# Fitting a minibinder to the helices of MarR

The site on MarR, a DNA-binding transcriptional repressor from Gammaproteobacteria, poses a mixed chemical problem. Its helices display leucines and a tryptophan among glutamines, lysines and arginines, so a binder has to cover greasy surface while accommodating polar groups that would otherwise face water.

The target sequence: MIEMEKLPVNVDEKHSKSRLRLWLKILGVSQYIQSDLRQKFRVEFNSTLPRFDVLATLARYEEGMKMSELSTALRVSGGNVTGIIDRLIDDEFVERTVMPNDRRASCVSLTALGRKEFEVQAKAHEAWVNELLISLDDDSLHILSHQLDAIIHHVVKD

The starting design, an 89-residue minibinder: MTKDEIIEMYENGEISKNEELHLLIVRLQRAAGEQQSYELDAEMVYAIMKDPNDEEDLKRIAYLKEKIKEASDEFNELETAIEETLDQF

Folding the sequences together gives this model.
């Protein structure tokens, strides 16, 4: 007798398992995209996502950022950010500066070479994401984006 | 607890099919997190290293690549097992 193991509402049970499958697909797609982008930065630029994130963050602030602000914006430890910055300085993409009105800590900013490098990497990054999502046409992109936003809005309340 | 141990517990009647499903999902989520953590660690070694031939850094990268492969393989195995379990409902 197997009836006692079944829930009585077919539609709700079917949707609950379908939602589990969807969750696994979201998790799998996220894993795949992240791994693919990490590999592409490694292969095509001898770089990493965290280095790209530093370049991108500094590109938004022409006058530079304090190290503490950069660490907070990137949500990484100050020690890790320092190491990345030191390597970017060695590569001449980043320089240490002093803000006219800030005497407490050095700031870091992109050099002209660093900004050019960021623009090249940003263009490549956009092209890679475009290829990864090429199967979604404009209507599908719009619908999926809205439904993902709705899920996030519901979950974030917790 | 490994995938095979979870499946064996279900086959031995120690857990229900629904319990098996959720234990497999918990393991899969952990494998995904481990993979991401090891991938980030490897990227940090690359991002900070001064000498591309530094032996300690290369050993650390090799270890992390092994761990990434182990976590990725586990994720794929669990994904298959979970799909098979879901097909039985």
């Amino acid at each position: 007798m197997i009836e006692m193991e079944k829930l009585p509402v077919n539609v709700d049970e079917k949707h609950s398992k379908s939602r589990l499958r969807l969750w696994l697909k979201i998790l799998g797609v996220s894993q795949y995209i992240q791994s693919d982008l990490r590999q592409k930065f490694r292969v095509e630029f001898n770089s990493t996502l965290p280095r790209f994130d530093v370049l991108a963050t500094l590109a938004r602030y022409e006058e530079g950022m304090k190290m503490s602000e950069l660490s907070t914006a990137l949500r990484v430890s100050g020690g890790n950010v320092t190491g990345i910055i030191d390597r970017l300085i060695d590569d001449e993409f980043v320089e240490r500066t002093v803000m006219p009105n800030d005497r407490r800590a050095s700031c870091v900013s992109l050099t002209a070479l660093g900004r050019k490098e960021f623009e090249v990497q940003a263009k490549a990054h956009e092209a890679w994401v475009n290829e990864l999502l090429i199967s979604l046409d404009d209507d599908s992109l719009h619908i999926l984006s809205h439904q993902l936003d709705a899920i996030i809005h519901h979950v974030v309340k917790d | 607890m490994t995938k095979d141990e979870i499946i064996e517990m279900y086959e031995n009647g120690e857990i229900s099919k629904n319990e098996e499903l959720h234990l497999l999902i918990v393991r899969l989520q952990r494998a995904a997190g481990e993979q991401q953590s090891y991938e980030l660690d490897a990227e940090m070694v690359y991002a900070i290293m001064k000498d591309p031939n530094d032996e300690e850094d290369l050993k650390r990268i090799a270890y992390l690549k092994e761990k990434i492969k182990e976590a990725s393989d586990e994720f794929n195995e669990l994904e298959t097992a979970i799909e098979e379990t879901l097909d039985q409902f």

Nothing here was measured in a lab: structures and outcomes alike are computed predictions. Each round alters the baseline, the best design so far. Residues belong to the binder unless marked as the target's.

## Round 1

Introduced into this binder, Q to M at position 36 is predicted to be neutral for binding. This helix 2 glutamine hydrogen-bonds to target Q31, and methionine rests against the same residue, apparently an even trade. The starting design remains the baseline.

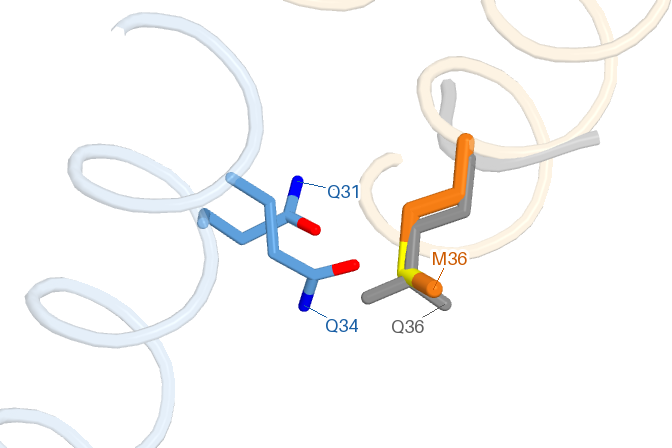
Q to M at position 36, with the old side chain gray, the new one orange, and target Q31 and Q34 blue. Each close-up shows one of several predicted models, with close polar atoms joined by dashes; only those that persist from model to model count as bonds in the text.

## Round 2

Engineered into the baseline, L to E at position 40 greatly tightens predicted binding. The helix 2 leucine only grazes target R38 and P50, and glutamate only grazes R38. Elsewhere, A47 meets target I84, while L28 and Q29 lose some packing.

These contacts hardly explain so large a gain, though an acid may suit the positive surroundings of target R38 better than a poorly buried leucine. E40 is carried forward.

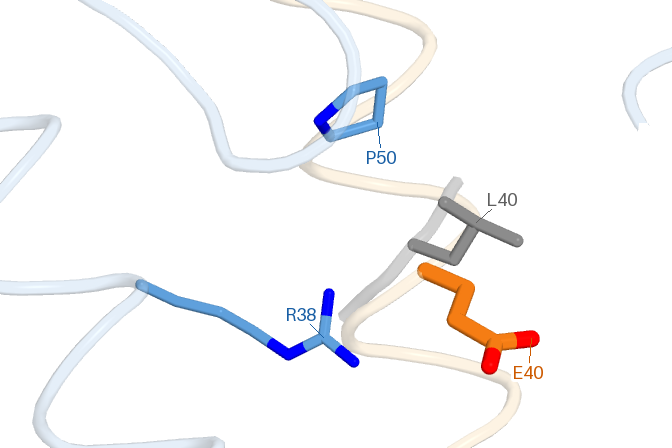
L to E at position 40, with target R38 and P50.

## Round 3

For F to A at position 75, the computed consequence for complex formation is no real difference. The helix 3 ring lies against target L27 and G28, while alanine makes no steady contact. That packing seems dispensable here, but the baseline keeps F75.

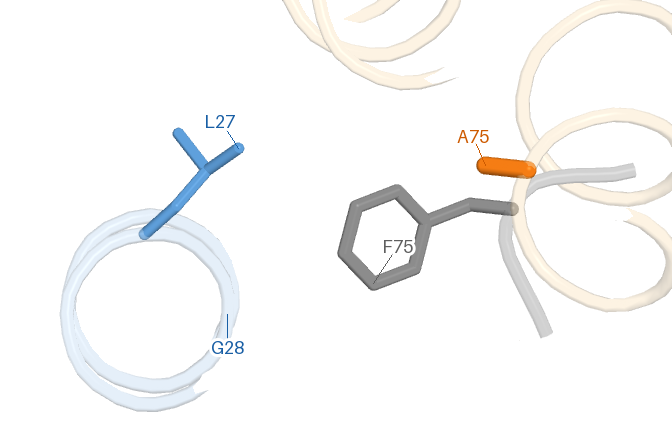
F to A at position 75, with target L27 and G28.

## Round 4

Changing A to Y at position 47 makes the design bind far worse in the model. Alanine, on helix 2, sits against target I84. Tyrosine instead reaches target G83 and R87 and adds hydrogen bonds, but M44 loses target P50 and I84. The bulky ring probably disturbs a close fit, and it is dropped.

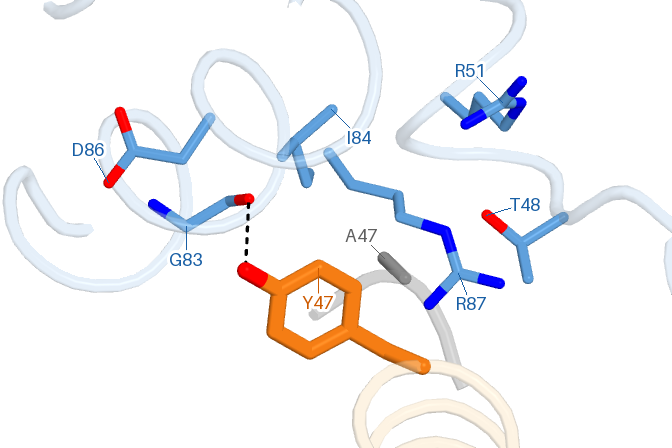
A to Y at position 47, with target G83, I84 and R87.

## Round 5

On this prediction, Q to D at position 29 would leave binding about the same. The helix 2 glutamine hydrogen-bonds to target W23, which the shorter aspartate scarcely reaches. Either that bond matters little or new packing between L28 and target L24 compensates. The baseline stands.

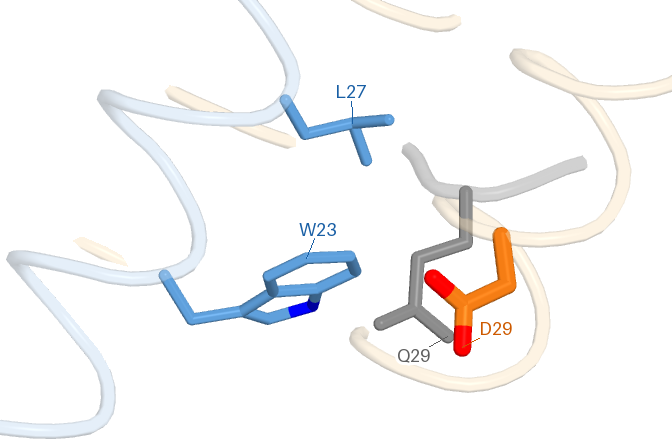
Q to D at position 29, with target W23 and L27.

## Round 6

Introduced together, M to K at position 49 and L to R at position 86 are a predicted setback for binding. Loop position 49 has little target contact either way. On helix 3, L86 lies against target K17 and R21, whereas arginine puts a like charge beside R21, and binder D87 loses its salt bridge there. Repulsion is plausible, though neither change is isolated. Both are dropped.

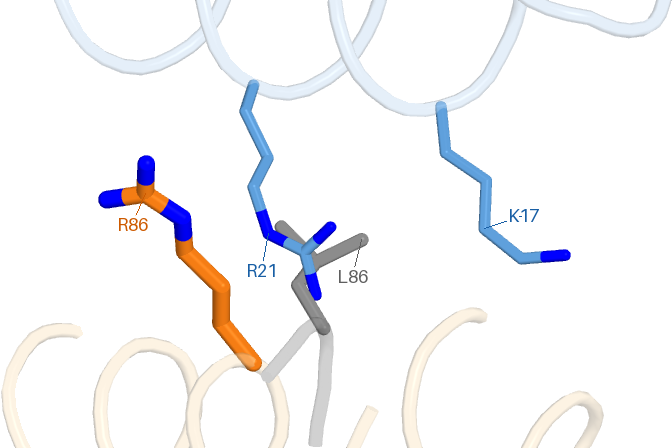
L to R at position 86, with target K17 and R21.

## Round 7

Built into the baseline, Y to E at position 46 and K to M at position 50 sharply loosen modelled binding. Y46, on helix 2, leans on target R42, which glutamate hardly contacts. In the loop, methionine keeps lysine's contact with target R87 without the like charge. Lost tyrosine packing thus seems the likelier cause, but the pair cannot establish that. Neither is kept.

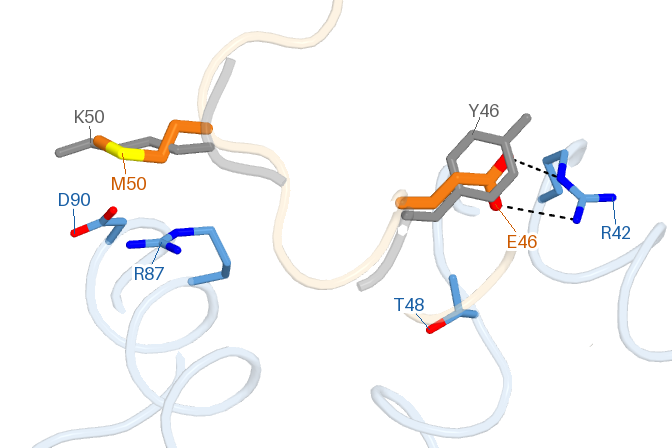
Y to E at position 46 and K to M at position 50, with target R42 and R87.

## Round 8

For N to Y at position 18 with D to G at position 87, the computed result is a loss in binding. N18, on helix 2, hydrogen-bonds to target K17, and D87, on helix 3, forms a salt bridge with target R21. Both links vanish, as does L21's contact with target K17. Either change could be responsible, and the baseline stays.

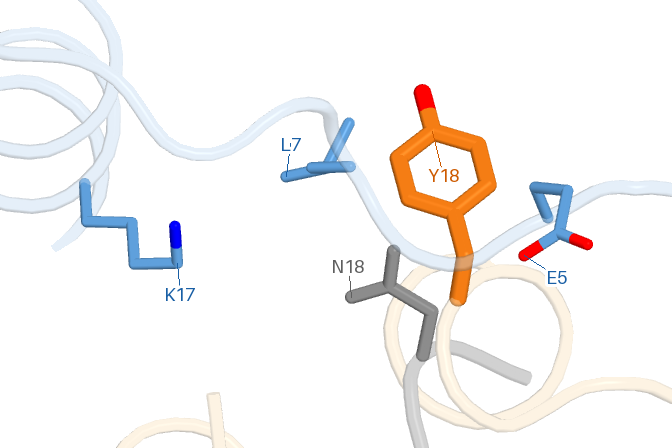
N to Y at position 18, with target E5, L7 and K17.

## Round 9

Changing Y to R at position 46 leaves the design binding much as before in the model. Arginine still lies along target R42 despite their like charges, suggesting that packing counts for more than charge here. The baseline retains Y46.

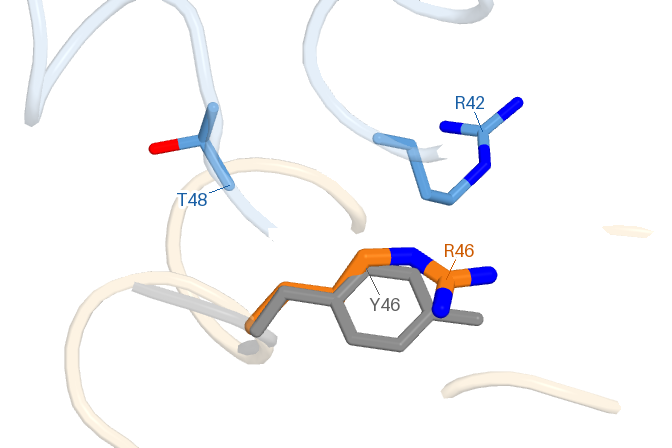
Y to R at position 46, with target R42 and T48.

## Round 10

On this prediction, E to Q at position 83 would make no real difference to binding. The salt bridge from helix 3 to target R21 becomes a hydrogen bond, so a neutral polar partner appears sufficient. E83 stays.

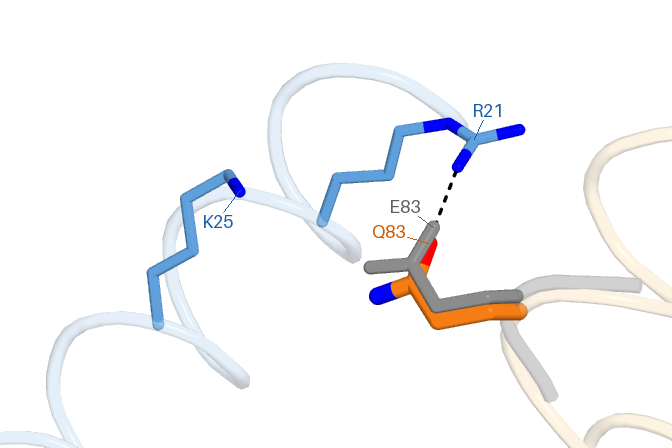
E to Q at position 83, with target R21 and K25.

## Round 11

Introduced into helix 2, E to M at position 43 and Y to D at position 46 are a major predicted setback for binding. E43 forms a salt bridge with target R38 and hydrogen-bonds to the backbone of target L49, while Y46 covers target R42. Methionine lacks the acid and aspartate the ring, but the variant cannot be placed reliably, so its contacts are unknown. It is set aside.

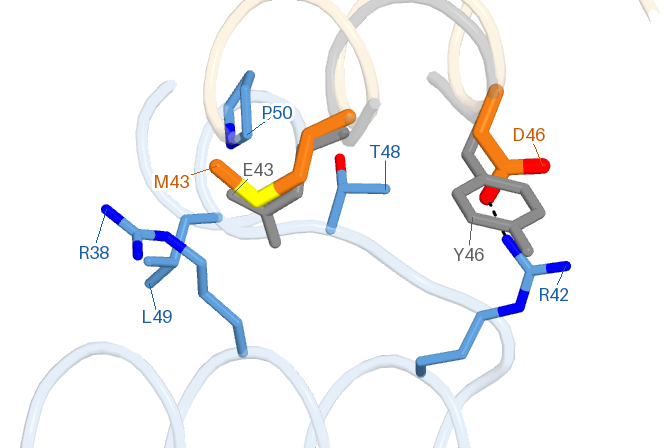
E to M at position 43 and Y to D at position 46, with target R38, R42 and L49.

## Round 12

Engineered into the baseline, Q to T at position 29 and Q to E at position 36 preserve predicted binding. Threonine gives up the hydrogen bond to target W23, while position 36 goes from marginal contact to a salt bridge with target R38. Hydrogen bonds to target S35 also disappear, so gains and losses may cancel. Neither change is adopted.

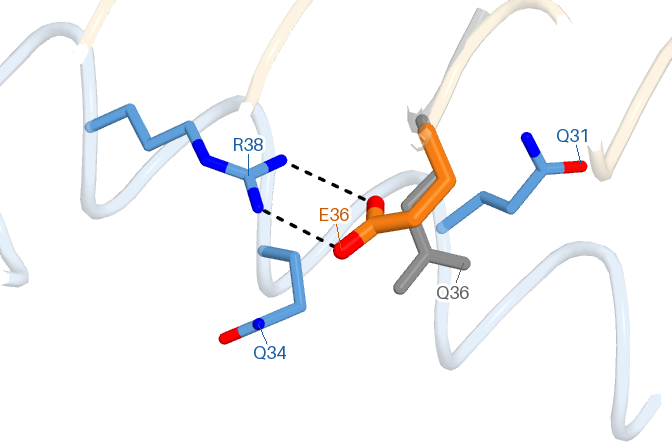
Q to E at position 36, with target Q31, Q34 and R38.

## Round 13

For L to V at position 28 with A to D at position 32, the computed consequence for complex formation is a gain. Both sit on helix 2. Valine settles against target L24, which leucine only skims, and aspartate swaps alanine's packing against target L27 and Q31 for a hydrogen bond to Q31. Binder E79 also meets target L24. Closer packing, the polar bond or both may help, and both changes enter the baseline.

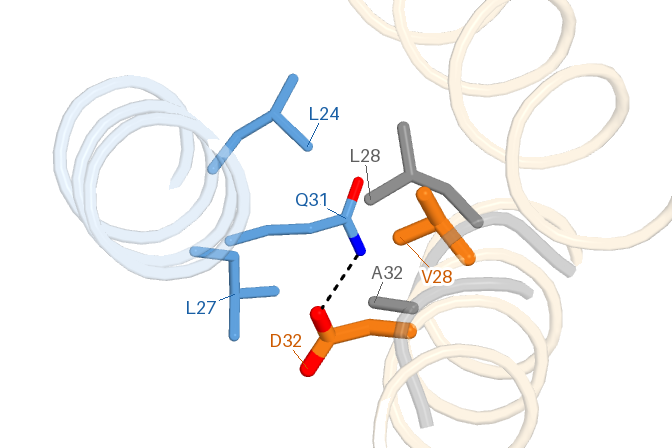
L to V at position 28 and A to D at position 32, with target L24, L27 and Q31.

## Round 14

Changing A to G at position 47 makes the design bind worse in the model. Alanine now nestles against target T48 and I84, and its backbone hydrogen-bonds to target R51. Glycine largely loses these contacts and may also destabilize the helix. Since tyrosine fares poorly too, this spot seems to suit a small side chain. A47 stays.

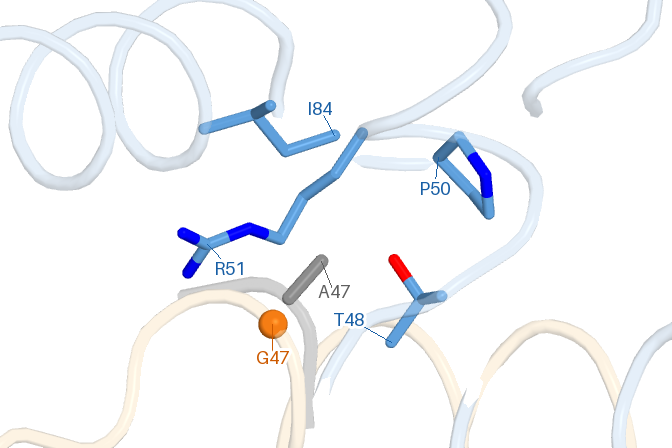
A to G at position 47, with target T48, R51 and I84.

## Round 15

On this prediction, Q to G at position 36 and E to L at position 83 would make binding much weaker. In the baseline, Q36 hydrogen-bonds to target R38 and E83 pairs with target R21. Neither replacement offers a polar side chain, but without a trustworthy model of the complex the cause is uncertain. Both are discarded.

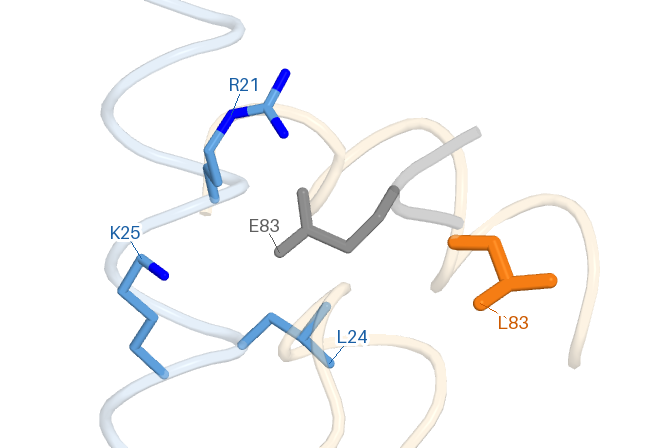
E to L at position 83, laid onto the earlier design's pose, with target R21, L24 and K25.

## Round 16

Introduced together, I to F at position 25 and E to D at position 43 are a predicted improvement for binding. On helix 2, isoleucine touches only target L20, whereas phenylalanine spans target L20, W23 and L24. Aspartate keeps glutamate's packing and restores a salt bridge to target R38, though it loses the bond to the backbone of target L49. Broader hydrophobic cover or a better-placed charge could explain the gain. Both are carried forward.

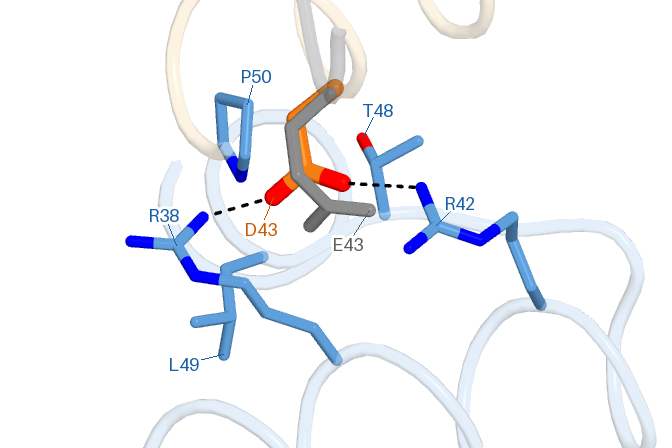
E to D at position 43, with target R38, T48, L49 and P50.

## Round 17

Built into the baseline, D to A at position 32 and M to E at position 49 preserve modelled binding. Alanine regains packing against target L27 and Q31, and its backbone takes over the hydrogen bonding to Q31. Position 49 still only brushes target R87. Aspartate thus looks optional at position 32, though the paired change clouds the comparison. The baseline holds.

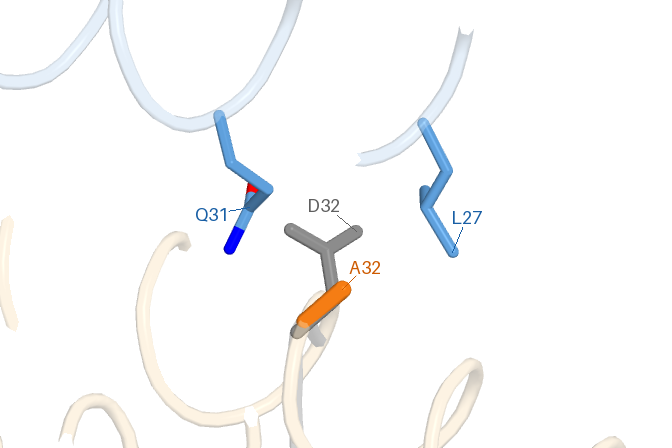
D to A at position 32, with target L27 and Q31.

## Round 18

For Q to L at position 36 with E to L at position 83, the computed result is a large loss in binding. Leucine can reproduce neither Q36's hydrogen bond, now to target Q34, nor E83's salt bridges to target R21 and K25. No reliable pose emerges, and the variant is dropped. Suspicion falls on L83, shared with round 15, because position 36 tolerates methionine in round 1, but L83 is never tested alone.

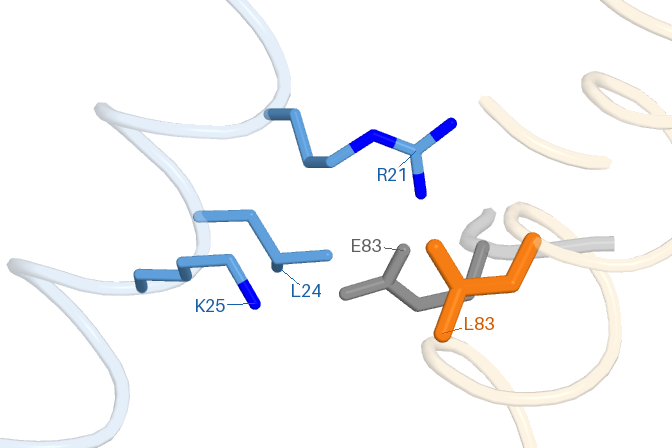
E to L at position 83, laid onto the earlier design's pose, with target R21, L24 and K25.

## What this target wants

The best design comes from round 16 and is predicted to bind far better than the start. It carries F25, V28, D32, E40 and D43.

Its sequence: MTKDEIIEMYENGEISKNEELHLLFVRVQRADGEQQSYEEDADMVYAIMKDPNDEEDLKRIAYLKEKIKEASDEFNELETAIEETLDQF

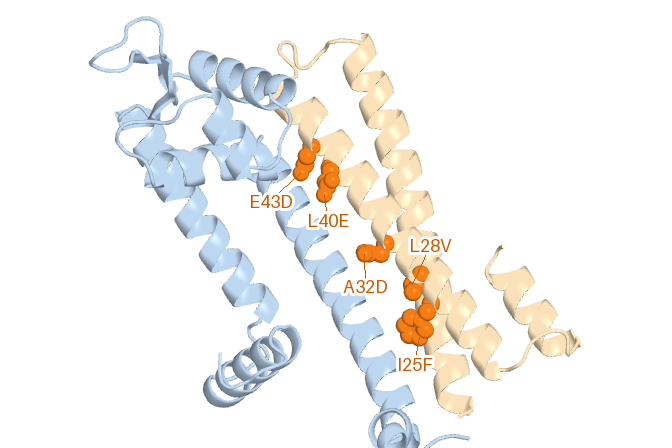
The whole final complex, with the target pale blue, the binder pale orange and side chains that differ from the start as orange spheres.

Along helix 2, the predictions favor acids at positions 40 and 43, near target R38, with E40 the only gain traced to a single change. They also favor hydrophobic cover for target L20, W23 and L24 from F25 and V28, although each arrives with a partner change. Position 47 suits alanine, beside the packing of M44 and I48, and position 46 appears to need a side chain that can lie along target R42.

Around target K17 and R21, the favored designs keep polar partners at positions 18, 83 and 87 and leucine at 86. Positions 29, 32, 36, 49 and 75 each tolerate some substitution.

The predictions argue against tyrosine or glycine at position 47. Less certainly, since the evidence comes from pairs, they also disfavor losing the acid at 43 or placing an acid at 46, leucine at 83 or arginine at 86.